# Minibinder mutations at a riboflavin kinase interface

The target is riboflavin kinase from Conexibacter sp. CPCC 206217.

Target sequence: MTRSAPPGAMRPHGAITTVEGVVVEGLRLGRQLGFPTANVRLAEDGPAHGVYAGCVLDHAAAINIGVRPTIGDRLEPLAEAYLLDFEGDLYGRRIVIELIQLLRPEQRFDSVEQLTAQIARDVAAVRALCARR

Starting binder: MSEELERELEDLINFEFFAFEQLMRQFERNPLISDEEKEEAIEELFERFEKRIEDFLKRVKKQ

Computed backbone of the complex, before any changes:
Amino acid sequence: MTRSAPPGAMRPHGAITTVEGVVVEGLRLGRQLGFPTANVRLAEDGPAHGVYAGCVLDHAAAINIGVRPTIGDRLEPLAEAYLLDFEGDLYGRRIVIELIQLLRPEQRFDSVEQLTAQIARDVAAVRALCARR
Amino acid sequence: MSEELERELEDLINFEFFAFEQLMRQFERNPLISDEEKEEAIEELFERFEKRIEDFLKRVKKQ
């Protein structure tokens, strides 16, 4: 497989893309429980929607790229990063989210069993892909 | 206890956050899902989480 470096940038091999921004509070209050999800607003022309394997602060992460509703029926593009093996509060901090690979599009699940089975596969894939340099 | 057990507990909790967020996104994308259906799904997810935590704690107490 042949690839070339993006214009004007020296990035690692592969189709690594990054998004960055200041962590904002999500719809969940996991911050009080010490369980980090880091939400970053995106530009309108961000990455394709779906669940990605990626890295944040040298931690493996599952990242959902999608939208959330806002007042007035507008949709706000958002990256929601769920860091594995991480403790701490990232609210208000500027972070860089590295997107390594799109794992799947956003999916509709017909049952909680299907949902949890898929999440288990996502986490396993994240660990395998982010363990490589 | 051990770093391995602490990591396993963190993974259980973090798994539930990710699963819960994916479930909420599904509700947002399908406004025809009734409030009752949403509540039932959330309760089922929480019950599965509670069971996983209980099973974890039993293993820790027996080890």

All structures and binding effects described here are computed, and none is measured.

## The core of helix 1 and the adjoining helix

Trial 1 changes phenylalanine 15 to glutamate in the binder, likely giving a much better binder than the starting baseline. In helix 1, Phe15 lies against target Thr116, Ile119 and Ala120, with a backbone hydrogen bond to Tyr82. Glu15 keeps Ile119 and Ala120 and adds Val123, which binder Asp11 now also reaches. The slimmer side chain may let the two helices settle together more easily. The mutation is carried forward.

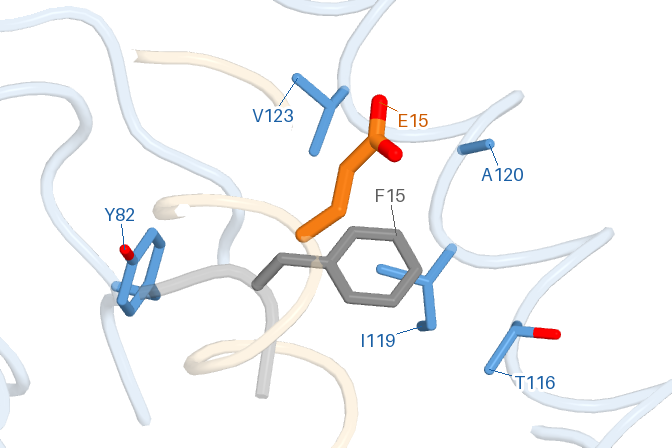
Phenylalanine 15 to glutamate near target Ile119, Ala120 and Val123, with the old side chain gray, the new one orange and target residues blue. In every panel, a dashed line is a polar contact in that particular model; only those that persist from model to model count as bonds in the text.

Trial 2 pairs phenylalanine 17 to histidine with glutamate 28 to arginine, which the prediction reads as a gain for binding. His17 preserves the ring contacts with target Phe35 and Tyr82 and adds a hydrogen bond to the latter. Binder residue 28 exchanges contact with target Pro69 for a salt bridge to Glu80. Either could account for the gain, and both enter the baseline.

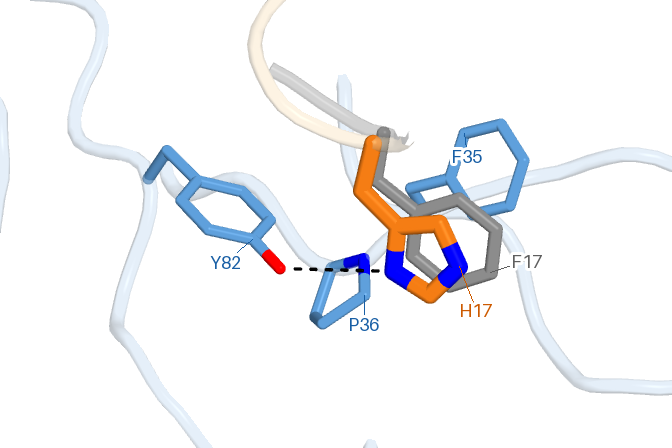
Phenylalanine 17 to histidine beside target Phe35, Pro36 and Tyr82.

In trial 3, phenylalanine 46 to tyrosine with arginine 48 to tryptophan appears to disfavor predicted binding strongly. These helix 2 residues originally meet target Leu33 and Glu113, respectively, but the variant cannot be placed reliably. A hydroxyl beside leucine or a bulky indole beside glutamate could be responsible. Neither is kept.

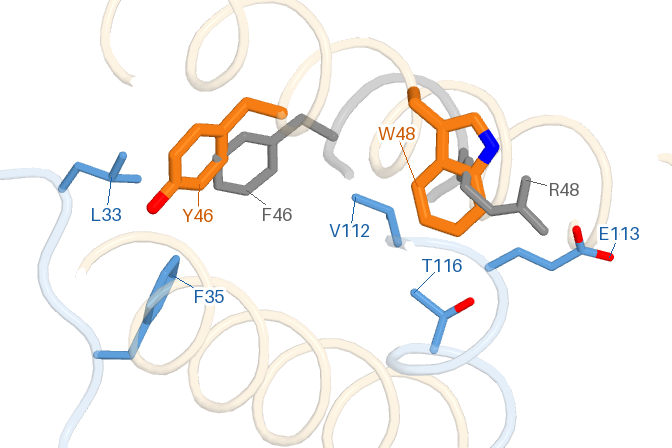
Phenylalanine 46 to tyrosine and arginine 48 to tryptophan, overlaid on the baseline pose near target Leu33, Phe35 and Glu113.

For trial 4, glutamate 21 to glycine, the predicted binding outlook is positive. Glu21 rests against target Thr37, whereas Gly21 only grazes Tyr82. Binder Glu16 gains contact with target Phe35 and binder Phe20 with Gly30, although Asn14 and His17 of the binder lose their hydrogen bonds to Tyr82. Removing the side chain may let the helix sit closer to this part of the target. Gly21 joins the baseline.

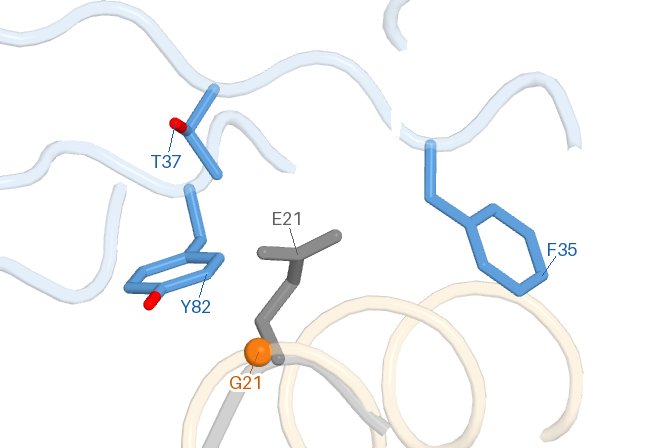
Glutamate 21 to glycine near target Phe35, Thr37 and Tyr82.

Trial 5, glutamate 15 to alanine, seems to hurt modelled binding. Where Glu15 lies along target Ile119, Ala120 and Val123, the methyl group only brushes Ile119 and Val123. Taken with trial 1, this suggests that the site needs reach without the bulk of a ring. Glu15 stays.

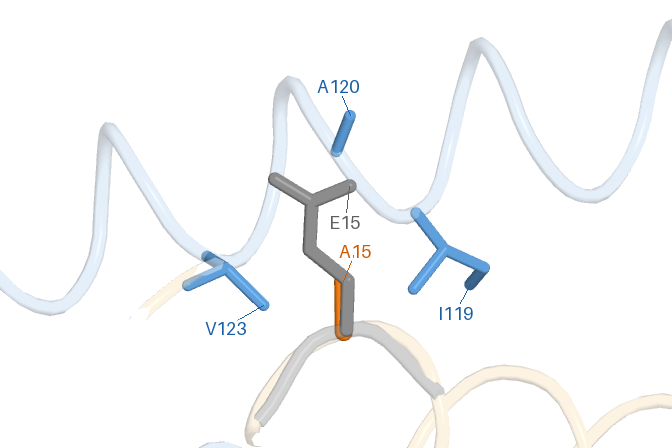
Glutamate 15 to alanine facing target Ile119, Ala120 and Val123.

## Charged flanks and the helix 2 contact

Trial 6 evaluates arginine 29 to leucine, and the computed call is neutral. At the end of helix 1, a salt bridge to target Glu106 gives way to a nonpolar contact with Pro69. The two interactions may be of similar value, and the baseline is unchanged.

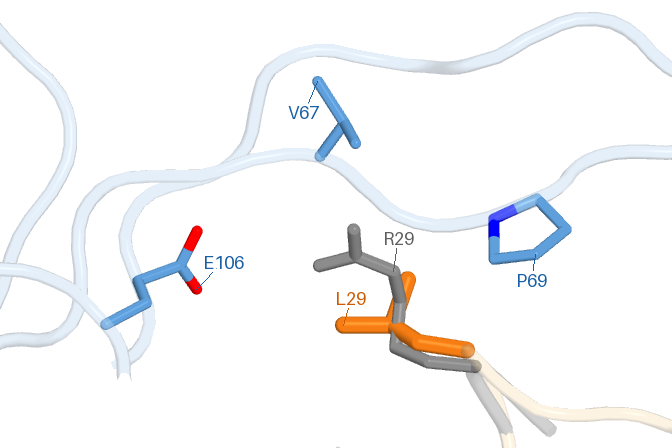
Arginine 29 to leucine near target Val67, Pro69 and Glu106.

Trial 7, aspartate 11 to asparagine, is predicted to give a poorer binder than the baseline. Asp11 touches target Val123 and forms a salt bridge with Arg127, despite lying near the acidic Asp85. Asn11 offers only a hydrogen bond to Arg127. Since the two side chains are similar in size, the lost charge is the probable cause. Asp11 is retained.

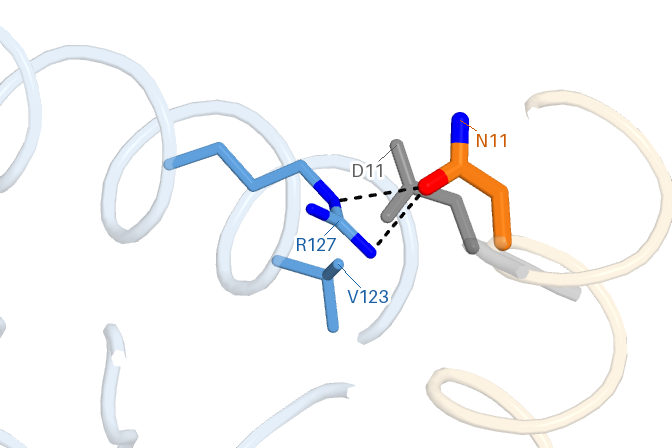
Aspartate 11 to asparagine beside target Val123 and Arg127.

Trial 8 combines arginine 25 to glutamine with leucine 45 to valine, a large predicted loss for binding. Arg25 lies against target Asn64, hydrogen-bonds to the Val67 backbone and forms salt bridges with Glu80 and Glu106. Gln25 hydrogen-bonds to Asn64 and Glu106 but cannot offset their acidic surroundings. Binder residue 45 still meets target Val112. The pair is discarded.

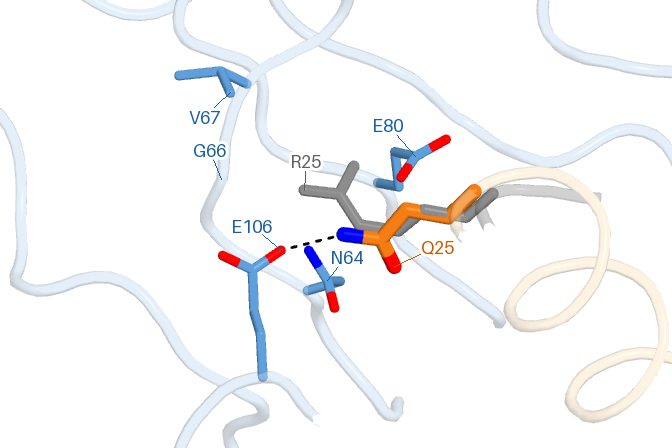
Arginine 25 to glutamine among target Asn64, Val67, Glu80 and Glu106.

Taken on its own in trial 9, leucine 45 to valine appears to disfavor computed binding. Contact with target Val112 persists, but binder Phe20 loses target Gly30 and binder Phe46 loses Phe35. The shorter, branched side chain may alter how the binder's helices sit. This loss is smaller than in trial 8, implying that Gln25 adds a cost there. Leu45 stays.

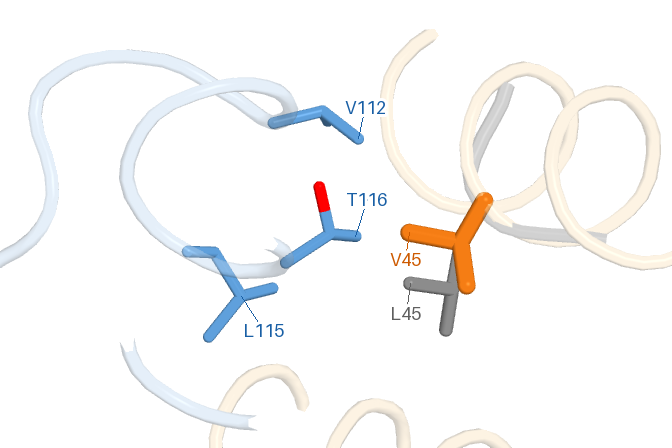
Leucine 45 to valine near target Val112, Leu115 and Thr116.

## Nonpolar patches and the polar rim

For trial 10, leucine 23 to aspartate, the predicted outlook is strongly negative. Leu23 makes a hydrophobic contact with target Leu115, and with aspartate the model finds no dependable binding arrangement. Burying a carboxylate against leucine is probably costly. The mutation is dropped.

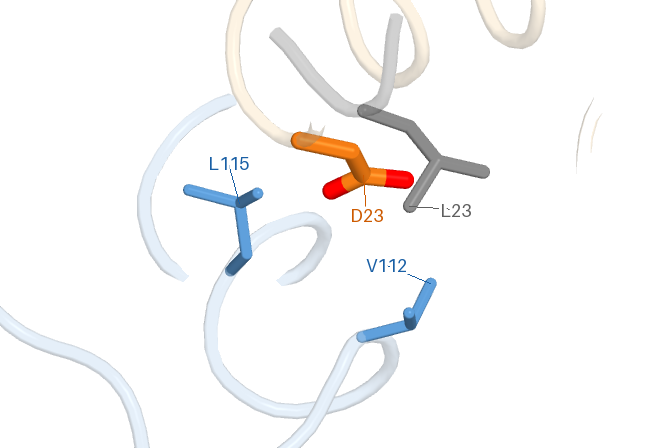
Leucine 23 to aspartate near target Val112 and Leu115.

Trial 11, asparagine 30 to lysine, seems to hurt modelled binding severely. Asn30, in the binder's loop, has no consistent target contact, while Lys30 brings a positive charge close to target Arg108. Binder Asp11, Phe20 and Phe46 each lose a contact as well. Repulsion is a plausible cause, though a change in loop shape could contribute. Asn30 is retained.

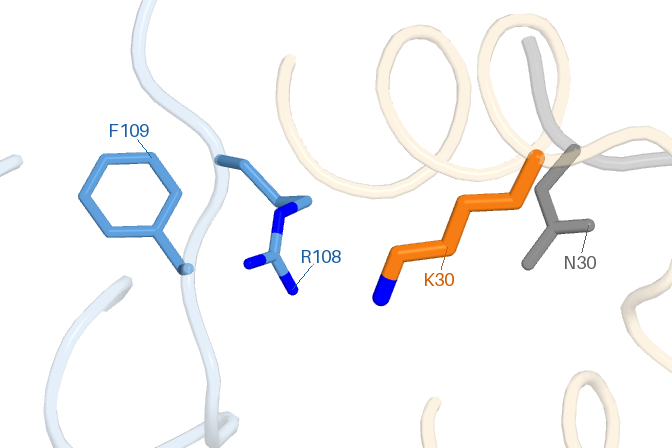
Asparagine 30 to lysine near target Arg108 and Phe109.

Trial 12 evaluates glutamate 6 to arginine with asparagine 14 to glutamine, and the computed call is strongly unfavorable. Binder residue 6 makes no lasting target contact in either form. Asn14 touches target Leu84 and hydrogen-bonds to the backbone and side chain of Asp85, whereas the longer Gln14 lies against Phe35 and Leu83 without those bonds. This points toward position 14 but does not isolate it. Neither mutation is kept.

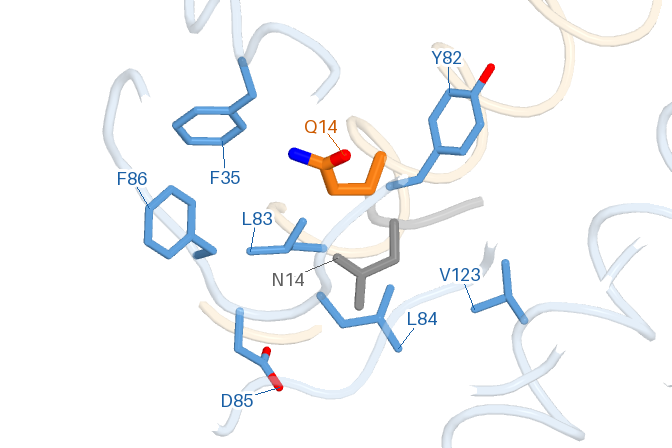
Asparagine 14 to glutamine near target Phe35, Leu83, Leu84 and Asp85.

Trial 13, phenylalanine 20 to leucine, likely gives a poorer binder than the baseline in the model. The Phe20 ring covers target Leu29, Gly30, Leu33 and Phe35, while Leu20 makes only glancing contact with Leu33. Leucine is apparently too small for this broad nonpolar patch, and Phe20 stays.

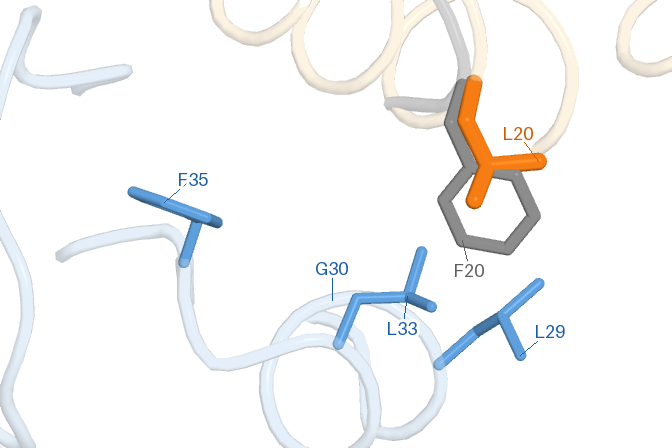
Phenylalanine 20 to leucine against target Leu29, Gly30, Leu33 and Phe35.

## The polar end of helix 1

Trial 14 joins isoleucine 13 to glutamine with arginine 25 to glutamate, a predicted loss for binding. Neither form of binder residue 13 engages the target consistently. Glu25 gives up the arginine's interactions and sits against the like-charged target Glu80. It does form a salt bridge with target Arg68, which may cushion the charge reversal. The baseline stands.

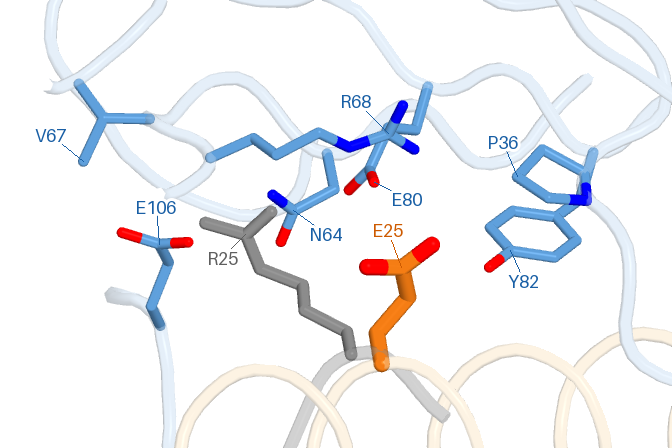
Arginine 25 to glutamate among target Arg68, Glu80 and Glu106.

In trial 15, glutamine 26 to asparagine appears to disfavor predicted binding. Both residues touch target Phe109 and hydrogen-bond to its backbone, but Asn26 loses contact with Arg108. The pose shifts, rearranging contacts as far away as binder Arg7 and Glu10. The shorter amide may hold its bond only by moving the helix. Gln26 is retained.

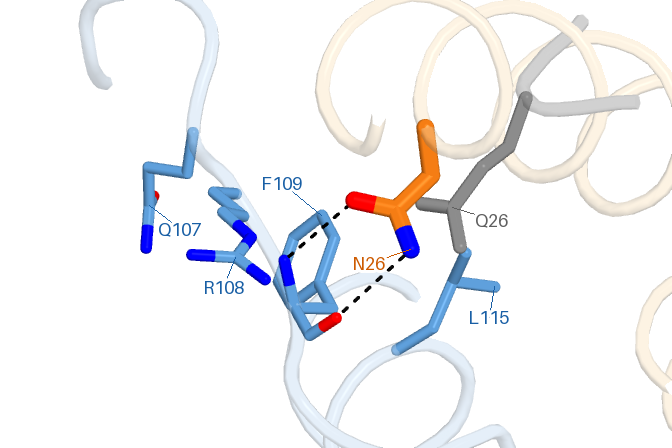
Glutamine 26 to asparagine beside target Arg108 and Phe109.

For trial 16, arginine 25 to glutamate with asparagine 30 to lysine, the computed outlook is strongly negative. The binder gives up the arginine that pairs with target Glu80 and Glu106, and no reliable pose emerges. Lys30 alone causes a large predicted loss, so the share due to Glu25 is unclear. Both are discarded.

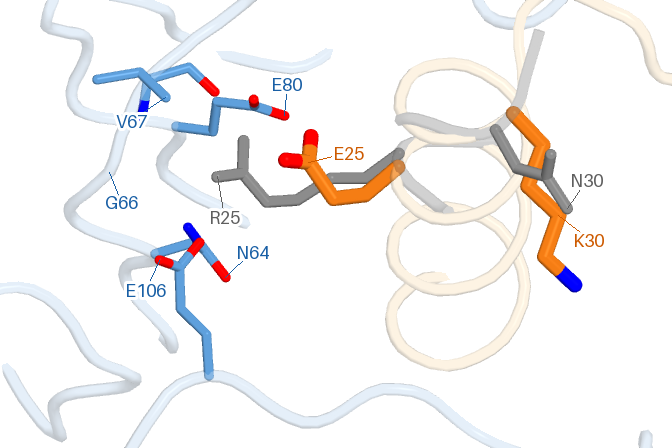
Arginine 25 to glutamate and asparagine 30 to lysine, overlaid on the baseline pose with target Asn64, Val67, Glu80 and Glu106.

Trial 17, aspartate 11 to glutamate with arginine 25 to glutamine, seems to hurt modelled binding severely. Glu11 preserves the contact with target Val123 and the salt bridge to Arg127. Gln25 only skims target Asn64, Glu80 and Glu106, making the loss of arginine the likelier cause, although Glu11 is not tested alone. Neither is adopted.

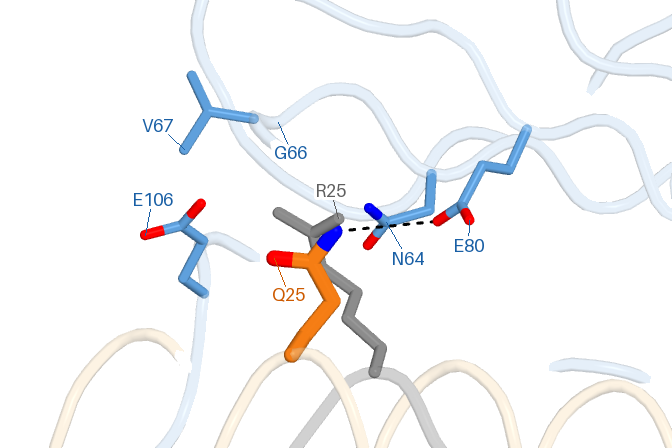
Arginine 25 to glutamine near target Asn64, Glu80 and Glu106.

## The interface as a whole

The best design comes from trial 4 and carries Glu15, His17, Gly21 and Arg28. Its interface is modelled with confidence, and its predicted binding is far better than that of the starting design.

Final binder: MSEELERELEDLINEEHFAFGQLMRQFRRNPLISDEEKEEAIEELFERFEKRIEDFLKRVKKQ

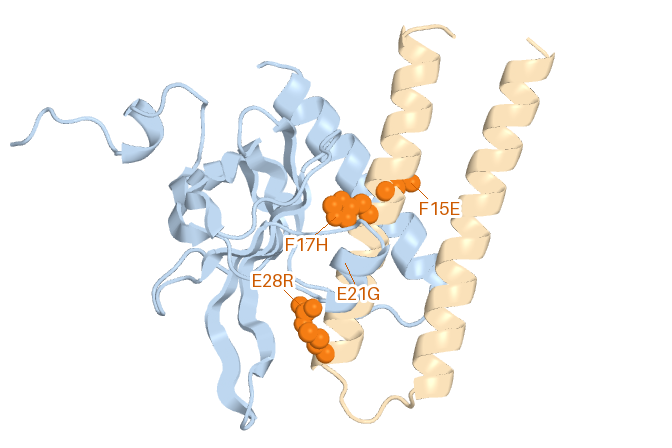
The final complex, with the target pale blue, the binder pale orange and side chains that differ from the start as orange spheres.

The predictions favor a binder whose first helix carries most of the interface. Its nonpolar contacts call for a phenylalanine ring at position 20 over target Leu29 through Phe35 and leucine at 23 against Leu115, supported from helix 2 by leucine at 45 against Val112. Position 15 prefers glutamate's intermediate size along target Ile119 to Val123, and position 21 does better with no side chain.

Among polar contacts, the predictions favor an acid at binder position 11 for target Arg127 and glutamine at 26 for the Arg108–Phe109 loop. Evidence from paired mutations also supports asparagine at 14 for target Asp85, histidine at 17 beside Phe35 and Tyr82, and arginines at 25 and 28 around Glu80. Position 29 accepts either arginine or leucine.

The changes to avoid, on these predictions, are an acid at binder position 23, lysine at 30 near target Arg108, smaller side chains at 15, 20, 26 or 45, and the combination of tyrosine at 46 with tryptophan at 48.